Q: How does a nanobody grip a surface where nonpolar side chains from strands and a helix lie among charged ones? The target is the ribosome silencing factor from Planctomycetota.

Target sequence: MPTMQQVSEIVDKVRTRLKDAESDGVYLKVVDERLDDDWLYIVVAPTRPGVRASDHARLMSRVERELRQQGDDKVLLVPAIED

Starting nanobody: QVQLVESGGGSVQAGGSLRLSCAASGYTVSTFLTAWFRQAPGKGDERVAVILPRLGSTNYADSVKGRFTISQDNAKNTVYLQMNSLKPEDTALYYCASIRYGSDGNLNINWGQGTQVTVSS

Backbone model:
Amino acid sequence: MPTMQQVSEIVDKVRTRLKDAESDGVYLKVVDERLDDDWLYIVVAPTRPGVRASDHARLMSRVERELRQQGDDKVLLVPAIED
Amino acid sequence: QVQLVESGGGSVQAGGSLRLSCAASGYTVSTFLTAWFRQAPGKGDERVAVILPRLGSTNYADSVKGRFTISQDNAKNTVYLQMNSLKPEDTALYYCASIRYGSDGNLNINWGQGTQVTVSS
């Protein structure tokens, strides 16, 4: 079970990676997170119109992979659904 | 009641193909993220494929790119994982999850129970 400090550190890693991706033209931000049954779900949403769905998916998968390589293997990024 | 039921697992020779199904009830698959995971004995979980809601963009783990395809049939409310060119290292319990974060801030998370895939050399 990750501690609250460990959760905060993982979320900060995600924020940093999303910020870095802005140089590649992909604009996502963290909008929520939830720890449930040992999994950390990090909710992301576009910060601008026109973010391509393929870039959205690629960036989320890349961030998850990089976190897994650092030992954070129970993290899933989830898109926010606009109503 | 929300349910996810996996099917299509089994035993196949290396080089063979299988198609896994993740049949959903109680929600519309196109409004959820669906992901396929696998767990081999003594190893951690690996997310092998994901399909995003609405436009259905996909992404894959490097270990399965070019061999596995995730797809969605909205009429049957089912997500598929087509697995081609199977290798012994693809042997695992495969399971699906569906996740939606709604505008009300609720996170809806559903896990299936899994279907075994065994690939013999």

A: It has to cover the nonpolar patches while leaving nearby charges paired or in water. Nothing here is measured in a lab: the structures are computed, and each effect is judged from the predicted interface. Residues are numbered sequentially along each chain, not by an antibody scheme, and each mutant is compared with the parent, the best design so far.

Q: What does Y101G do in the binder's CDR3?

A: It is strongly disfavored by the calculation. Y101 hydrogen-bonds to target D32, rests against D32, V43 and A80, and pairs its backbone with that of I81. The mutant cannot be placed reliably, perhaps because glycine removes the whole side chain and loosens the loop.

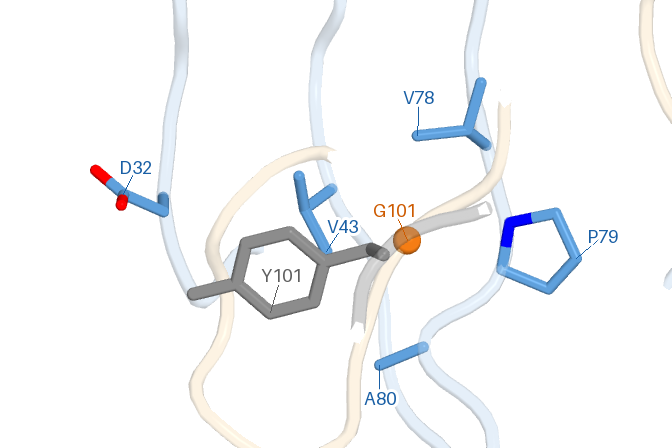
Y101G, with the old side chain gray, the new residue orange, and target residues including D32, V43 and A80 blue. Here and below, any dashes link polar atoms that lie close in one sampled model; the text goes by what most predictions agree on, which may be fewer bonds.

Q: And L107N, in the same loop?

A: This mutant is predicted to bind far more weakly. Leucine lies against target R34 and Y41, with its backbone hydrogen-bonded to R34. Asparagine gives no trustworthy arrangement, suggesting that a polar amide is a poor substitute for that nonpolar surface.

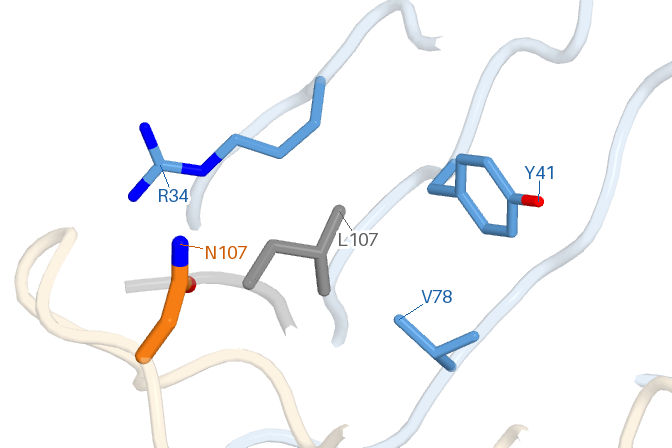
L107N beside target R34, Y41 and V78.

Q: What about R100Y, also in CDR3?

A: Predicted binding is about the same, so arginine stays. A salt bridge to target D83 gives way to packing against I81, and the two may roughly compensate.

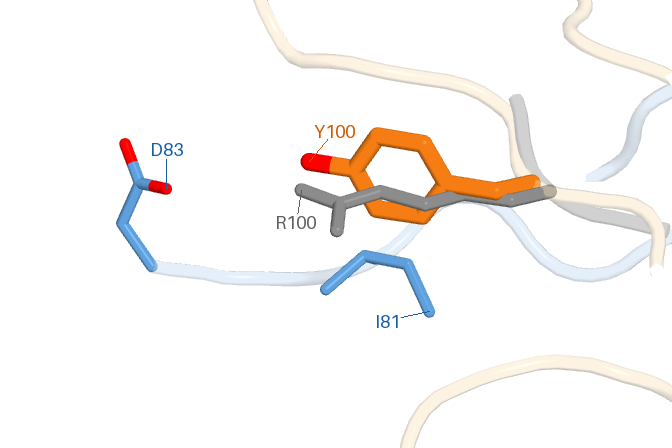
R100Y with target I81 and D83.

Q: How does L52Y in CDR2 fare?

A: It is predicted to bind more tightly and becomes the parent. Leucine touches target H56, A57, M60 and P79, while tyrosine keeps only M60 and P79. Binder L55 takes over H56 and A57, binder L33 gains V78, and binder P53 leaves P79 and I81. The larger ring may help by reseating its neighbors.

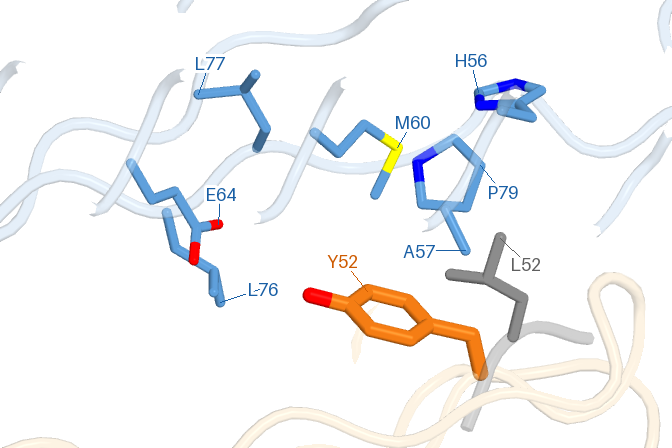
L52Y among target H56, A57, M60 and P79.

Q: What happens with V50M in CDR2?

A: The calculation disfavors it. Either side chain only grazes target L76. Some packing appears elsewhere, but binder N59 loses its hydrogen bonds to target S61 and E64, and binder R47 leaves target W39. The longer methionine may shift the interface.

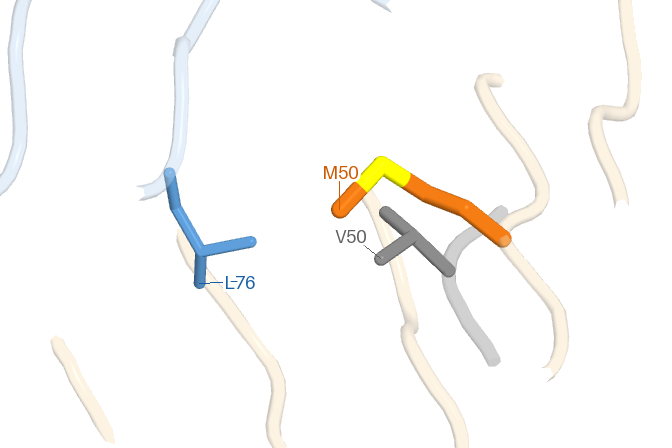
V50M near target L76.

Q: And R54K in that loop?

A: The prediction hardly moves, and the parent stands. Lysine keeps arginine's contact with target I81 but drops its hydrogen bond to the E82 backbone, which therefore seems dispensable.

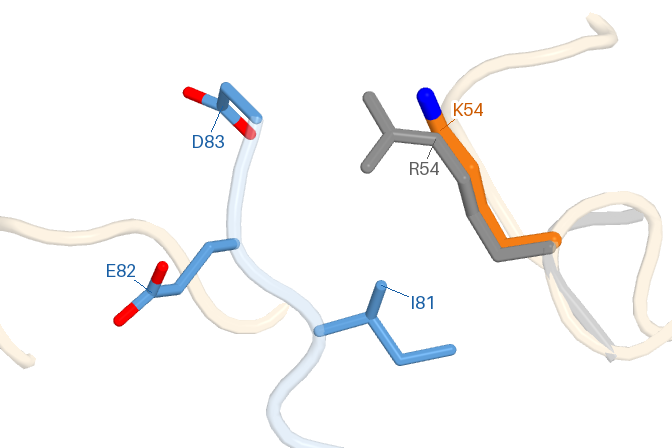
R54K with target I81, E82 and D83.

Q: What of L33R+R100S, in CDR1 and CDR3?

A: A much weaker binder is expected, with no dependable placement on the target. In the parent, L33 touches target V78 and R100 pairs with D83. Putting a charge against a nonpolar patch could be costly, but neither mutation is tested alone.

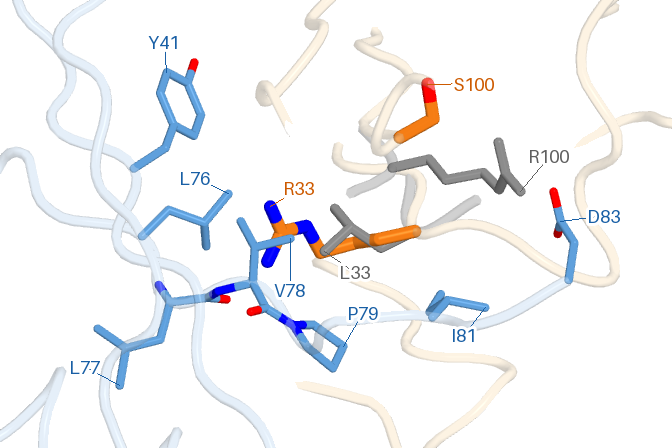
L33R+R100S laid onto the parent's pose, near target V78, P79 and D83.

Q: What does Y101A do in CDR3?

A: It leaves predicted binding essentially unchanged, and tyrosine is retained. Alanine gives up target D32 and A80 but keeps V43 and the backbone hydrogen bond to I81, while binder L107 gains V78. Set beside glycine, this suggests that backbone pairing and a little packing matter more than the ring.

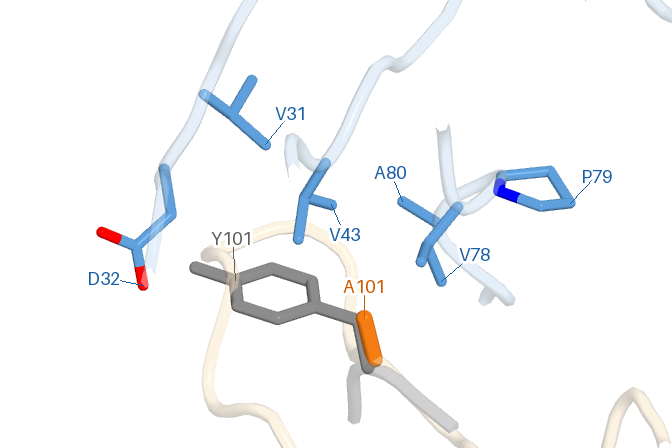
Y101A with target D32, V43 and A80.

Q: And Y101L+S103N, both in CDR3?

A: The pair is heavily disfavored by the calculation. Leucine only brushes target V43 and I81, without tyrosine's hydrogen bonds to D32 and the I81 backbone. Position 103 has no stable contact in this parent or the mutant. Leucine's shape may disturb the backbone pairing, though S103N could contribute.

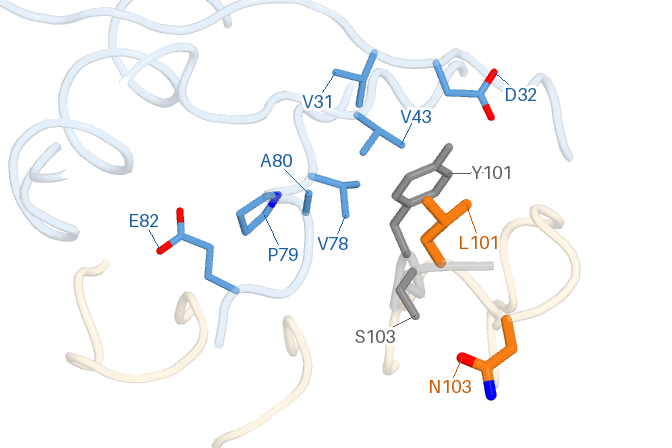
Y101L+S103N near target D32, V43, A80 and E82.

Q: How about I99V in CDR3?

A: It is predicted to bind more weakly. Both residues touch target Y41 and V78, so the contacts offer no clear cause. Valine, one carbon smaller, may fill the space less well.

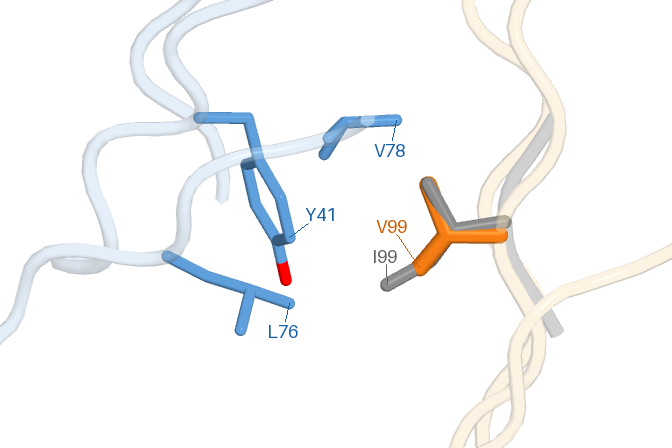
I99V with target Y41, L76 and V78.

Q: What comes of Y101V+I109F in the same loop?

A: Far weaker binding is predicted. The parent's Y101 engages target D32, V43, A80 and I81, and its I109 lies against D36 and Y41, whereas the mutant has no reliable binding geometry. Valine's branching or phenylalanine's bulk could be responsible, or both.

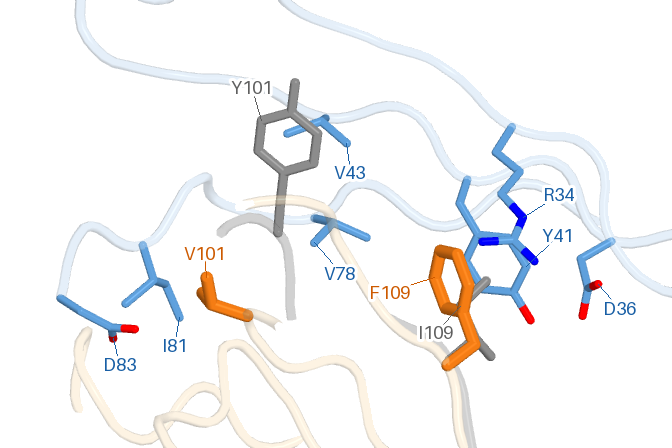
Y101V+I109F laid onto the parent's pose, near target D36, Y41, V43 and I81.

Q: And Y52L+S57Y in CDR2?

A: The calculation rates it about level with the parent, which stays. Leucine at 52 keeps target P79 and trades M60 for I81. Where S57 merely skims target A57, tyrosine covers A57, M60 and S61. That may offset the loss of Y52 and of contacts from binder L33, D45 and L55.

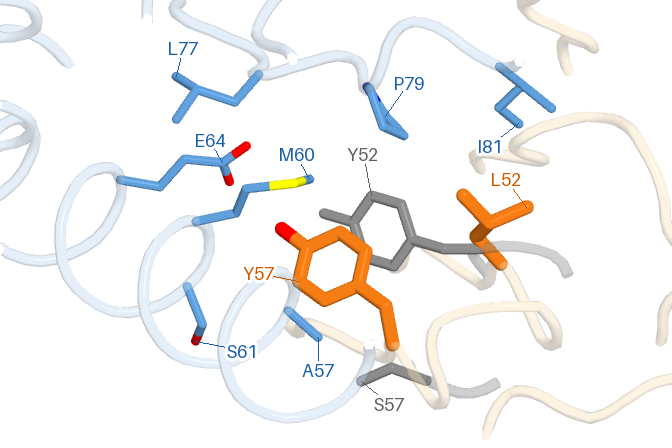
Y52L+S57Y with target A57, M60, S61, P79 and I81.

Q: What about L33F+L107V, in CDR1 and CDR3?

A: This is expected to be a weaker binder. Phenylalanine adds target P79 to leucine's contact with V78, and valine preserves the packing on R34 and Y41 and the backbone hydrogen bond to R34. These contacts neither explain the decline nor assign it to one mutation.

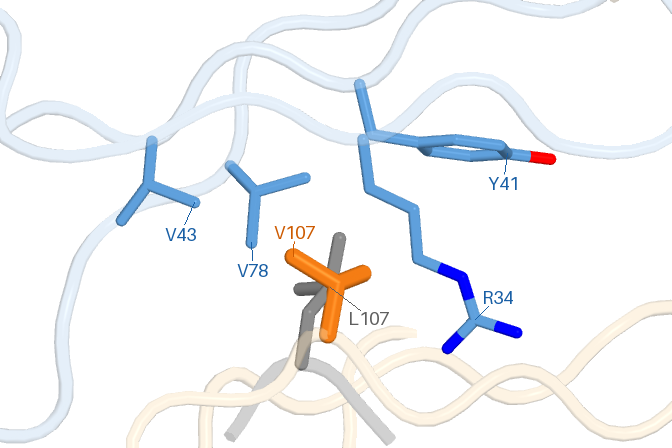
L107V beside target R34, Y41, V43 and V78.

Q: How does Y52I+L55I in CDR2 turn out?

A: The calculation strongly disfavors it. Position 52 keeps target P79 but loses M60, while 55 keeps A53, H56 and A57 but loses P79. Binder D45 also leaves target W39, and binder L33 gains L76. Together, the isoleucines may cover the nonpolar patch less well.

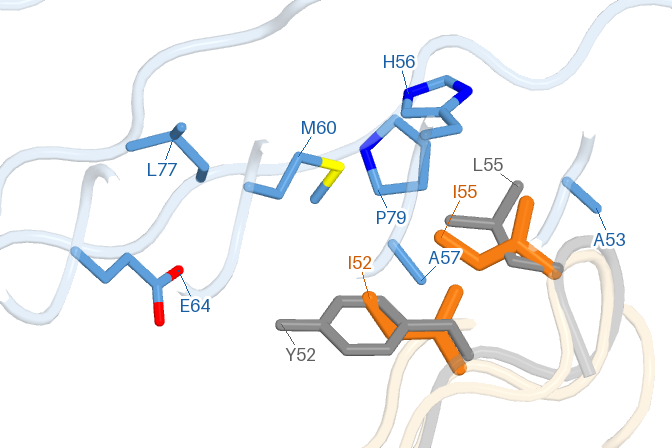
Y52I+L55I among target A53, H56, A57, M60 and P79.

Q: What does T28S do in CDR1?

A: It is favored by the calculation and joins L52Y in the parent. Neither threonine nor serine makes a lasting contact with the target, so the contacts do not explain why dropping a methyl group helps.

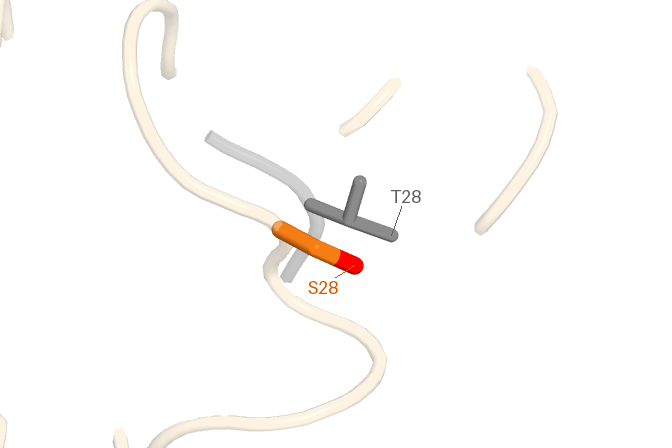
T28S, with no target residue close enough to draw.

Q: And L107F in CDR3?

A: Weaker binding is predicted. Phenylalanine keeps target R34 and Y41 and reaches E33 and V43, but the backbone hydrogen bond to R34 disappears. The ring may gain its extra contacts by displacing the loop.

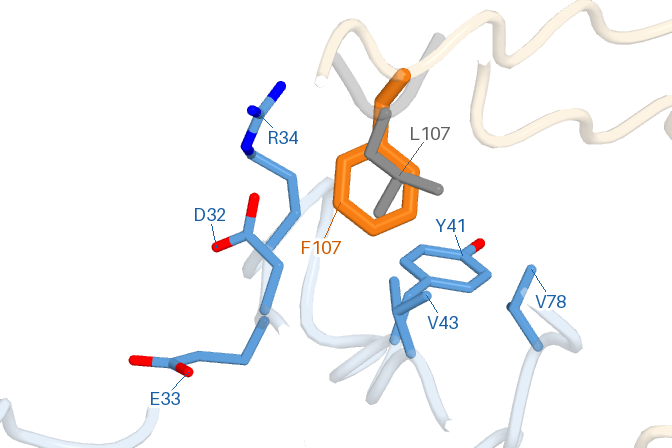
L107F with target E33, R34, Y41 and V43.

Q: What about its neighbor, N108Y?

A: That mutant is expected to be a weaker binder. Asparagine just reaches target R34, and tyrosine finds no steady partner. Elsewhere, binder R47 leaves target W39 and replaces binder N59 in bonding to S61, while binder L55 loses M60. The cost may be indirect, despite new packing by binder F37 and Y52.

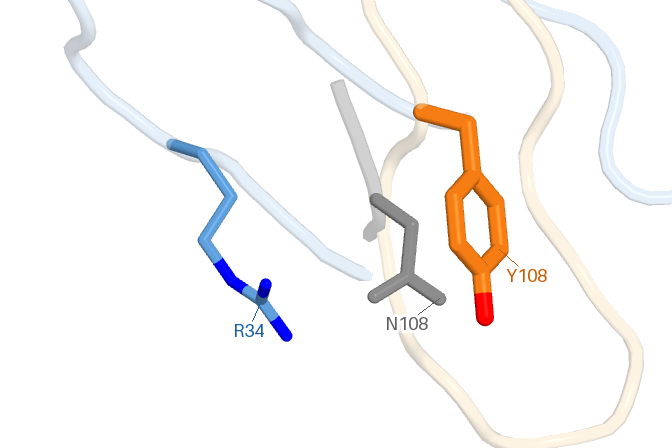
N108Y near target R34.

Q: What happens with R54S+N106I, in CDR2 and CDR3?

A: The pair is predicted to bind more tightly, and both mutations enter the parent. Serine only skirts target P79 and I81, giving up arginine's packing on I81 and its bond to the E82 backbone. Position 106 has no persistent contact before or after. However, binder R100 regains its salt bridge to target D83, and the backbone of binder S103 bonds to D83 too. This may explain the gain, but neither mutation can be credited alone.

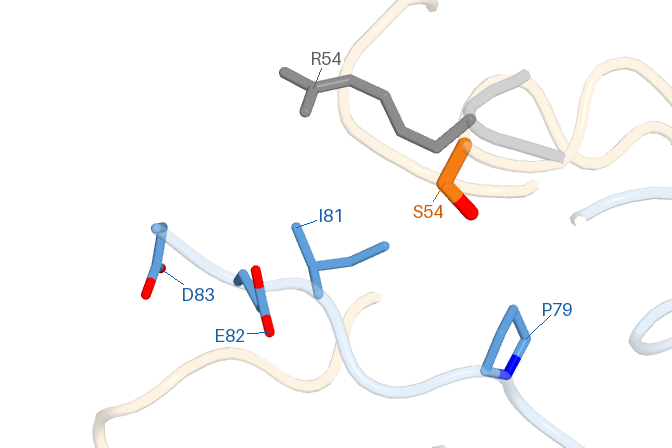
R54S with target P79, I81, E82 and D83.

Q: And L33F by itself, in CDR1?

A: It is predicted to bind much more weakly than this parent. Phenylalanine again touches target P79 as well as V78, but binder N59 loses its hydrogen bond to target E64. The ring may be too bulky to let the surrounding interface settle.

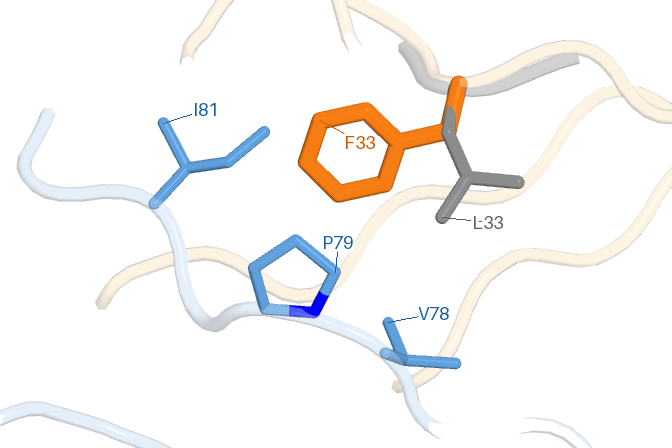
L33F beside target V78, P79 and I81.

Q: Which design comes out best overall?

A: It is L52Y+T28S+R54S+N106I, which has a confidently modelled interface and is expected to be a far stronger binder than the starting nanobody.

Its sequence: QVQLVESGGGSVQAGGSLRLSCAASGYSVSTFLTAWFRQAPGKGDERVAVIYPSLGSTNYADSVKGRFTISQDNAKNTVYLQMNSLKPEDTALYYCASIRYGSDGILNINWGQGTQVTVSS

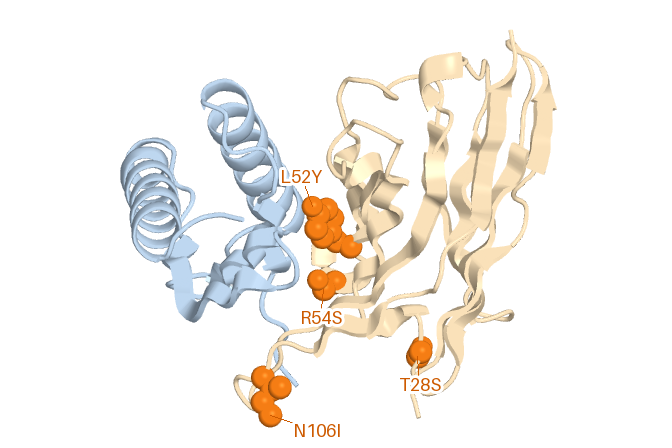
The whole final complex, with the target pale blue, the binder pale orange, and side chains that differ from the start as orange spheres.

Q: What does this target want from a binder?

A: Along the target's strands, the predictions favor closely fitted aliphatic side chains: binder L33 on V78, I99 on Y41 and V78, and L107 on R34 and Y41, with I109 alongside on D36 and Y41. At binder 101 they favor keeping the backbone bond to target I81, which tyrosine and alanine both do.

Toward the helix, they favor broad nonpolar cover of target M60 and P79, supplied by binder Y52 and L55, although leucine at 52 with tyrosine at 57 does about as well. Polar partners line the edges: binder N59 bonds to target S61 and E64, binder R47 pairs with E64, and binder R100 and S103 hold D83. Framework residues F37, D45 and R47 lie against target W39.

The predictions argue against glycine at 101, asparagine at 107, a shorter side chain at 99, methionine at 50, and the aromatic rings tried at 33, 107 and 108. They tend to favor a fit that preserves the surrounding hydrogen bonds over a larger side chain that simply touches more of the target.